The starting design was an 87-residue minibinder directed at a UDP-glucose/GDP-mannose dehydrogenase C-terminal domain-containing protein from Streptomyces triticiradicis.

Target sequence: MGERGRPLTGARILIVGMAYKPGVEDLRESPALEIFDELARQGARVRFTDSMVRAAHVAGDIQESLLSPQTHEWDLVLVHTVHPGDDLTWLDDRDDVLDATYRLDTVAAKETL

Starting binder sequence: MSALVRRALILARLPPELFRLLFPRMRHEVPSEEARVEEVREPSPNRAVAAIRDPRTGRVYRVEVRRIPGTKRSRAALYLASEAPRQ

Predicted starting complex, target first:
Amino acid sequence: MGERGRPLTGARILIVGMAYKPGVEDLRESPALEIFDELARQGARVRFTDSMVRAAHVAGDIQESLLSPQTHEWDLVLVHTVHPGDDLTWLDDRDDVLDATYRLDTVAAKETL
Amino acid sequence: MSALVRRALILARLPPELFRLLFPRMRHEVPSEEARVEEVREPSPNRAVAAIRDPRTGRVYRVEVRRIPGTKRSRAALYLASEAPRQ
């Protein structure tokens, strides 16, 4: 019982890319919407930035894409969607970035190792 | 504690719904809420691995976080390492 899962409460989390896939504005069925909502439900302070999506209905409200996400402090930056022409070089030197553009996929254990 | 280990622990302690969302190919076999981190290792400077044991099923999962070459960014995978023997 000593390892209660509260790592997300109060955590500042940026989602980079809310669109369903690169190069579109379409949010329908985007996994990022569900990820946003569940992170917020767990108590995280979640924001997003997306060069092609100006606003999204998430966590029960309309939230706008951050224009200058690099000026904020983050505990985790989750890269979900990268659009053609996006300049994400500000992420190259950060040690809080998790790249999910290949999706956090699973394989059978004997094939992974 | 290294940044890779911190990320591995964050992921290894996710509630089941976030495991399903972040690792959709395993959505039917994610660690339960009773699962606990059993071990964390750094096999190399570019890899951290957290082992998760689920006492409800006896299953052991691994969260692997690996640095992307040439950057400080990382990528993660979740896999079922083996099933524990039934008791």

The binder's first helix lay against target Asp95 and Leu98, and its second against the target helix bearing Ile35 and Glu38. The following loop reached target Leu104 through Thr106, while the binder's fourth strand formed backbone hydrogen bonds with target Val97, Asp99 and Ala109. All structures and binding outcomes were computed, and none was measured. Each candidate was compared with the reference, the best design up to that point.

Following Arg73Tyr/Arg75Tyr, the complex showed impaired predicted binding. Binder Arg73 lost its salt bridge to target Asp92, and although Tyr75 reached target Thr106, the binder moved and its Met26 and Ile68 lost contact. Removing positive charge beside an acidic surface may have contributed, but neither substitution was tested alone.

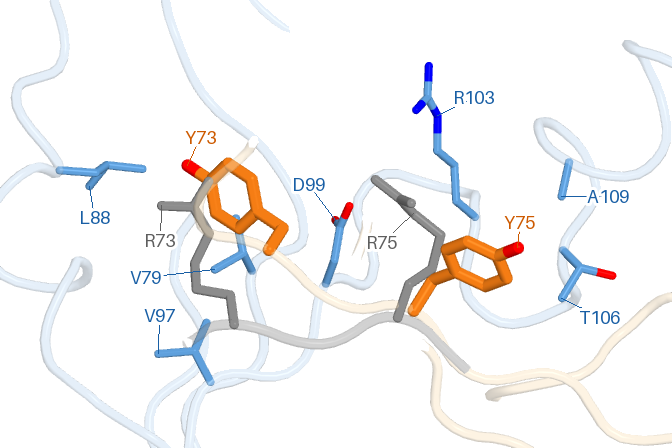
Arg73Tyr/Arg75Tyr near target Val97, Asp99 and Thr106, with old side chains gray, new ones orange and target residues blue. Each close-up shows one of several predicted models, with close polar atoms joined by dashes; the text counts only contacts that most of the models share.

With Val37Gln/Ser74Asn, predicted binding deteriorated. Binder position 37 stayed clear of the target. Asn74 kept the backbone pairing with target Asp99 but lost that with Val97, and the binder settled differently, suggesting that a larger side chain fitted the paired strand poorly.

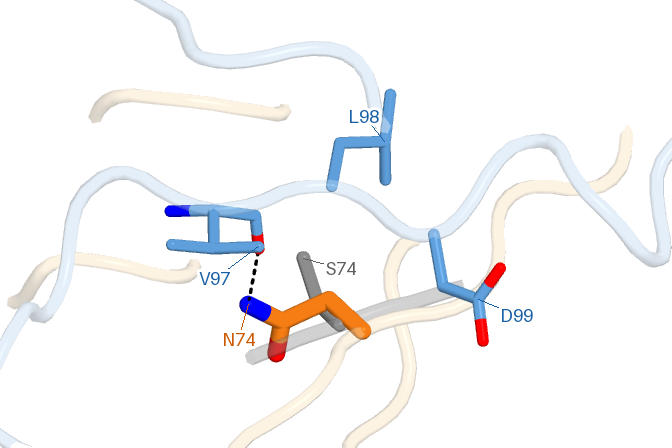
Ser74Asn beside target Val97, Leu98 and Asp99.

Leu21Lys/Met26Asn was expected to compromise binding. Binder Lys21 formed a salt bridge with target Glu34 but gave up leucine's contact with Glu38, while Asn26 let go of target Thr106. Binder Leu22 and Phe23 also left target Leu104, so lost nonpolar packing may have outweighed the new charge pair.

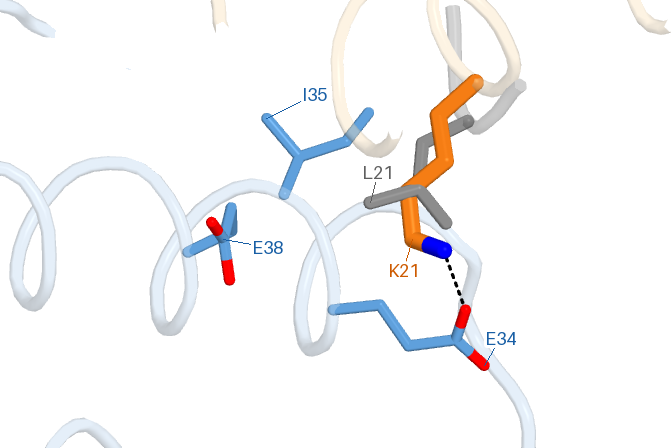
Leu21Lys beside target Glu34, Ile35 and Glu38.

The Ala3Leu/Leu22Val candidate lost much predicted strength against the reference. Binder Ala3 had touched target Asp95, and Leu22 had rested against target Ile35 and Leu104. The shorter valine may have underfilled that hydrophobic site, but the candidate could not be placed reliably, leaving the cause uncertain.

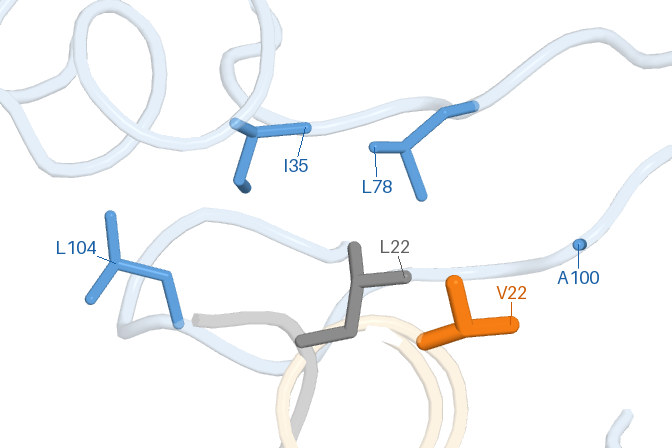
Leu22Val near target Ile35, Leu78, Ala100 and Leu104.

Pro15Leu/Val37Thr seemed to hurt modelled binding severely. Binder Pro15 had contacted target Gln42, whereas Val37 lay outside the interface. Leucine may have been too bulky for this polar spot, although no dependable binding arrangement emerged to support that reading.

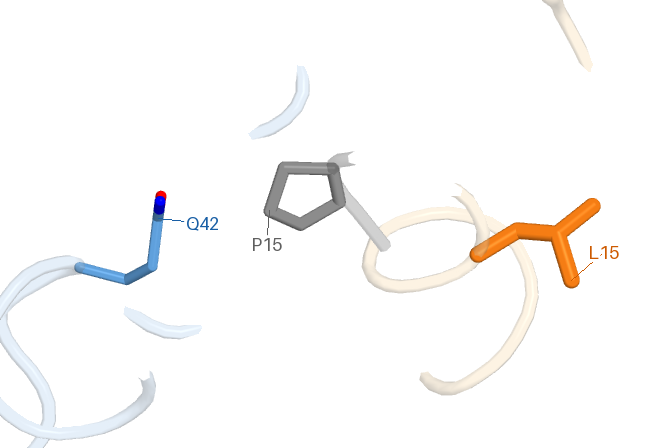
Pro15Leu near target Gln42, with the variant laid onto the earlier design's pose.

After Pro24Leu/Arg36Tyr, computed binding was weaker. Binder Pro24 and Arg36 had only grazed target Leu104 and Glu3, respectively, and neither replacement made a lasting contact. Binder Leu22 and Phe23 again withdrew from target Leu104, possibly because proline had helped shape their part of the chain.

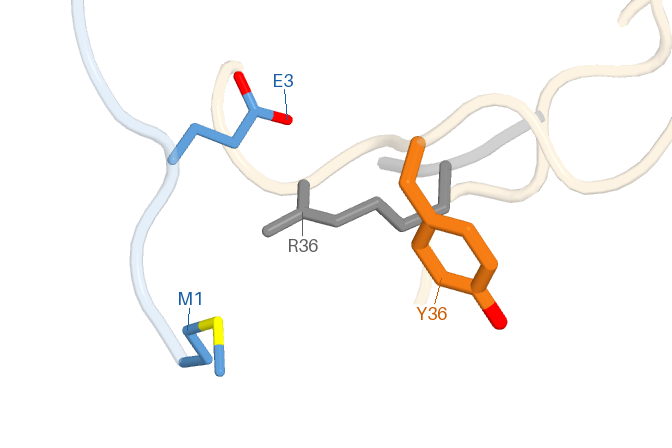
Arg36Tyr near target Met1 and Glu3.

For Glu17Gly, predicted binding declined. Binder Glu17 had lain against target Glu38 despite their like charges, and glycine removed this contact. Because glycine also tends to destabilize helices, the second helix may have suffered as well.

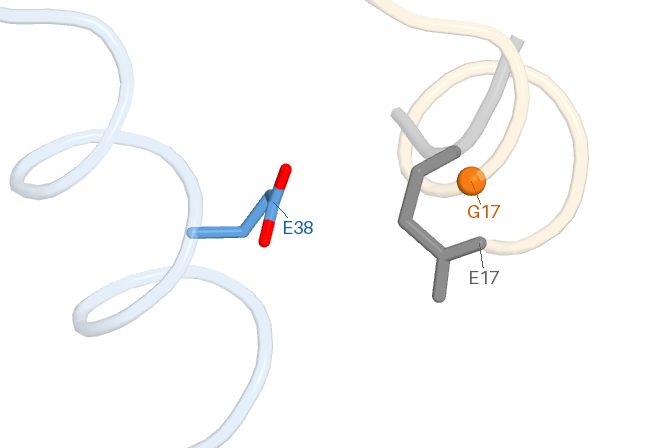
Glu17Gly beside target Glu38.

Ala3Asn was predicted to leave binding essentially untouched. Binder Asn3 retained the contact with target Asp95 and added a hydrogen bond to it. That bond may have offered little over hydrogen bonding with water, and the candidate was not retained.

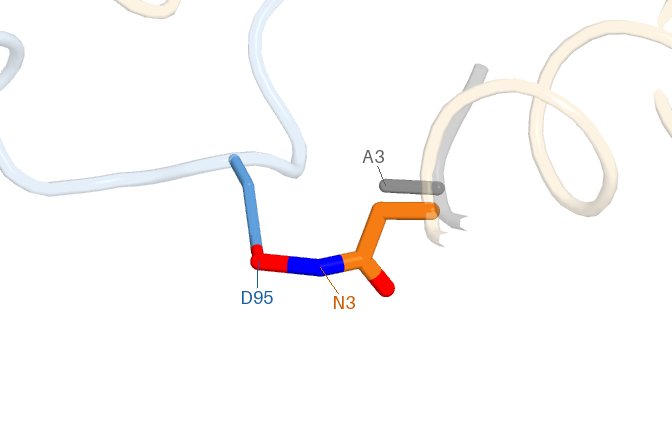
Ala3Asn beside target Asp95.

The modelled interaction of the Leu14Asn candidate lost strength. Both side chains merely brushed target Leu8, so local contacts did not explain the result. Elsewhere, binder Arg25 lost its salt bridge to target Asp105 and binder Lys72 its backbone bond to target Asp92, hinting at an indirect effect.

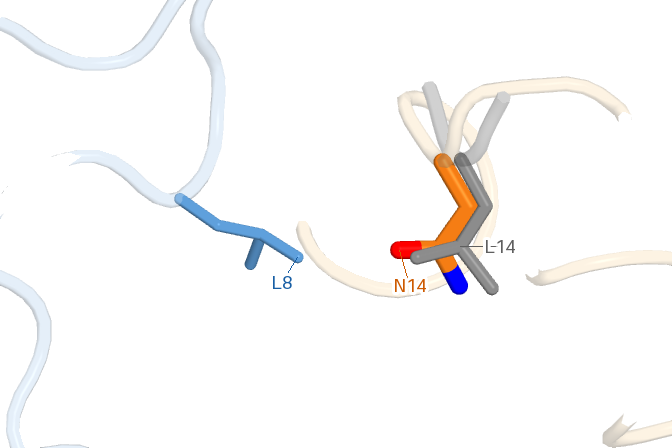
Leu14Asn near target Leu8.

Arg73Ser appeared neutral in the predictions and was not adopted. Binder Ser73 still touched target Val97 but could not form the salt bridge with Asp92. That bridge therefore seemed dispensable, and its loss was unlikely to explain the earlier double-tyrosine result alone.

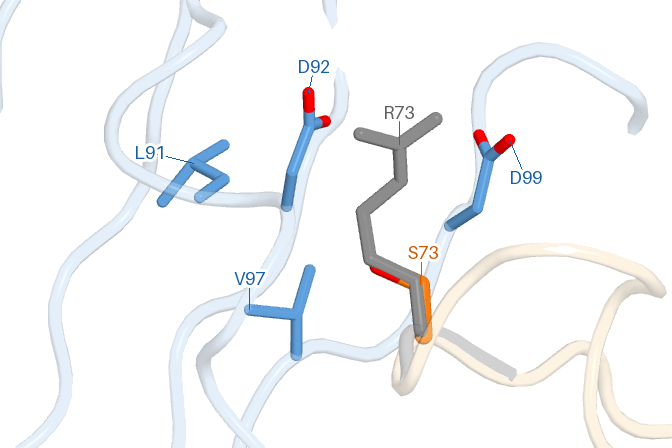
Arg73Ser near target Leu91, Asp92, Val97 and Asp99.

Following Arg7Ile/Arg25Gly, the complex showed greatly improved predicted binding, and this candidate became the reference. Binder Arg7 had hydrogen-bonded to the backbone of target Asp95, whereas Ile7 nestled against target Leu76, Asp96 and Leu98. Gly25 gave up the salt bridge to target Asp105. The binder repositioned, bringing its Ile10 onto target Leu76 and its Leu18 onto target Ile35. Broader hydrophobic burial plausibly drove the gain, though the two substitutions were not separated.

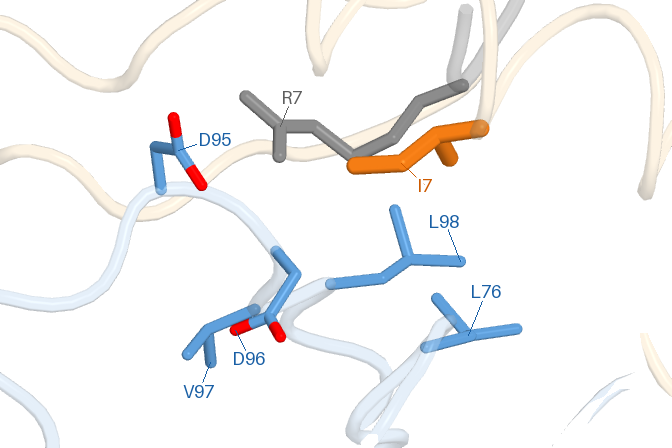
Arg7Ile beside target Leu76, Asp95, Asp96 and Leu98.

With Ser74Ala, predicted binding held steady, and the reference stayed in place. Binder Ala74 preserved the backbone hydrogen bonds to target Val97 and Asp99. Together with the asparagine candidate, this suggested that small size mattered more here than the serine hydroxyl.

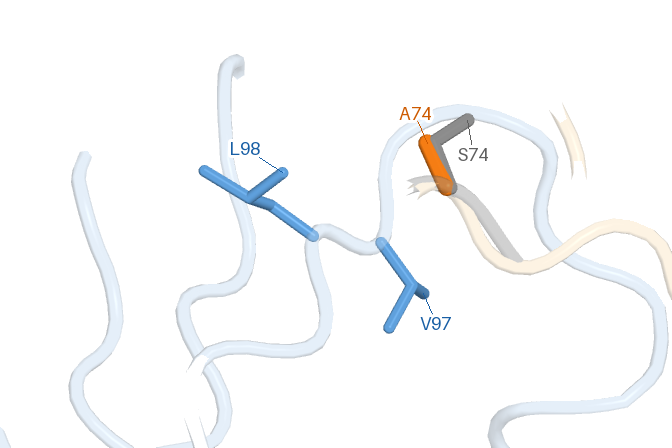
Ser74Ala beside target Val97 and Leu98.

Arg73Lys/Leu78Val was expected to weaken binding. In the current reference, binder Arg73 reached target Leu88, Leu91, Asp92 and Val97, of which lysine kept only Val97. Binder Val78 gained backbone bonds to target Asp105 and Val107, yet the pair fared worse. Since serine had been tolerated at position 73 before the binder repositioned, the loss could not be assigned firmly to lysine.

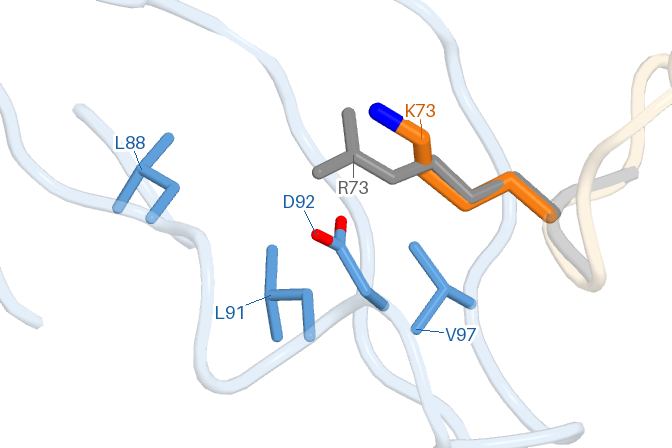
Arg73Lys near target Leu88, Leu91, Asp92 and Val97.

The Val5Ala candidate kept roughly the predicted strength of the reference and did not replace it. Neither side chain at this binder position engaged the target, consistent with a site outside the interface.

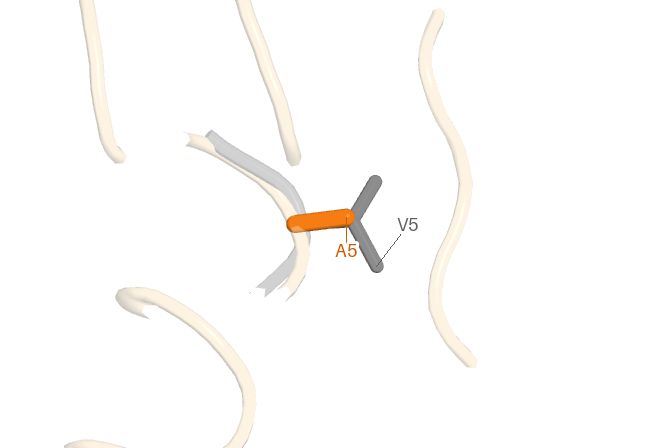
Val5Ala, with no target residue close enough to be drawn.

Ala76Trp/Tyr79Ile seemed highly damaging to modelled binding. Binder Ala76 had sat against target Leu104 and Tyr79 against target Val107, but their replacements only skimmed target Val97 and Ala108. The binder was displaced, and its Leu22 lost a backbone bond to target Leu104. Tryptophan was probably too large for the alanine site, although losing the tyrosine may also have mattered.

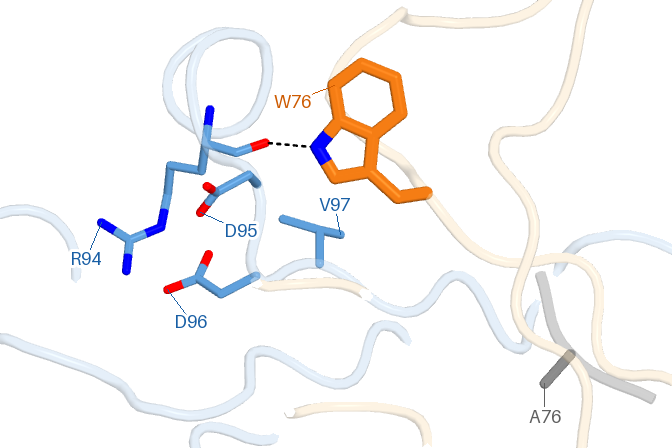
Ala76Trp near target Arg94 through Val97, with the old binder laid onto the new pose.

After Pro15Ser, the complex showed improved predicted binding, and the substitution was kept. Binder Pro15 had leaned on target Glu38 and Gln42. Serine maintained the Gln42 contact and hydrogen-bonded to Glu38, which proline cannot do. A small donor appeared to suit this polar site, in keeping with the poor showing of the leucine-containing pair.

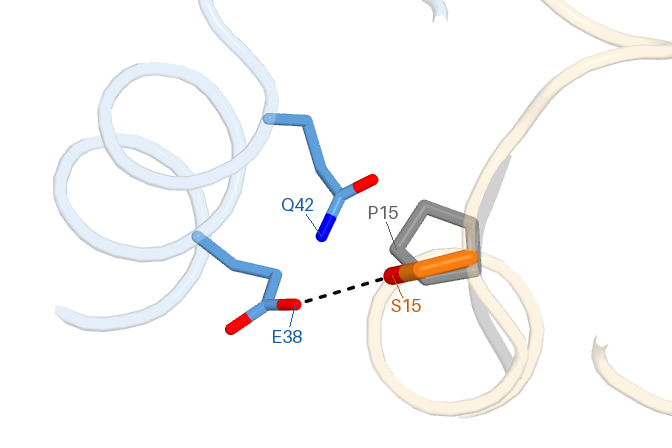
Pro15Ser beside target Glu38 and Gln42.

The best design overall carried Arg7Ile/Pro15Ser/Arg25Gly. It had a confidently modelled interface and was predicted to bind far better than the starting design.

Final binder sequence: MSALVRIALILARLSPELFRLLFPGMRHEVPSEEARVEEVREPSPNRAVAAIRDPRTGRVYRVEVRRIPGTKRSRAALYLASEAPRQ

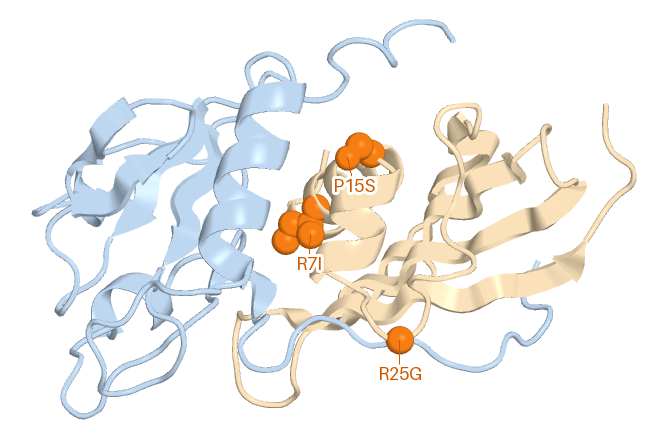
The final complex, with the target pale blue, the binder pale orange and side chains differing from the start as orange spheres.

Overall, the predictions favored hydrophobic coverage of two target patches. Binder Ile7, Ile10 and Leu11 covered the patch formed by target Leu76 and Leu98, while binder Leu18, Leu21, Leu22 and Phe23 covered the one spanning target Ile35 to Leu104. Near target Glu38, a small hydrogen-bond donor was preferred at binder position 15, and glutamate over glycine at position 17.

The binder's fourth strand paired through its backbone with target Val97, Asp99, Asp105 and Val107. The better designs had small residues at binder positions 74 and 76, Arg75 near the target aspartates, and Tyr79 against target Val107. Changes to avoid, mostly inferred from paired substitutions, were added bulk at binder positions 15, 74 and 76 and shorter or polar replacements for binder Leu14, Leu21, Leu22 and Met26. Individual salt bridges appeared less important to predicted binding than nonpolar packing and close fit.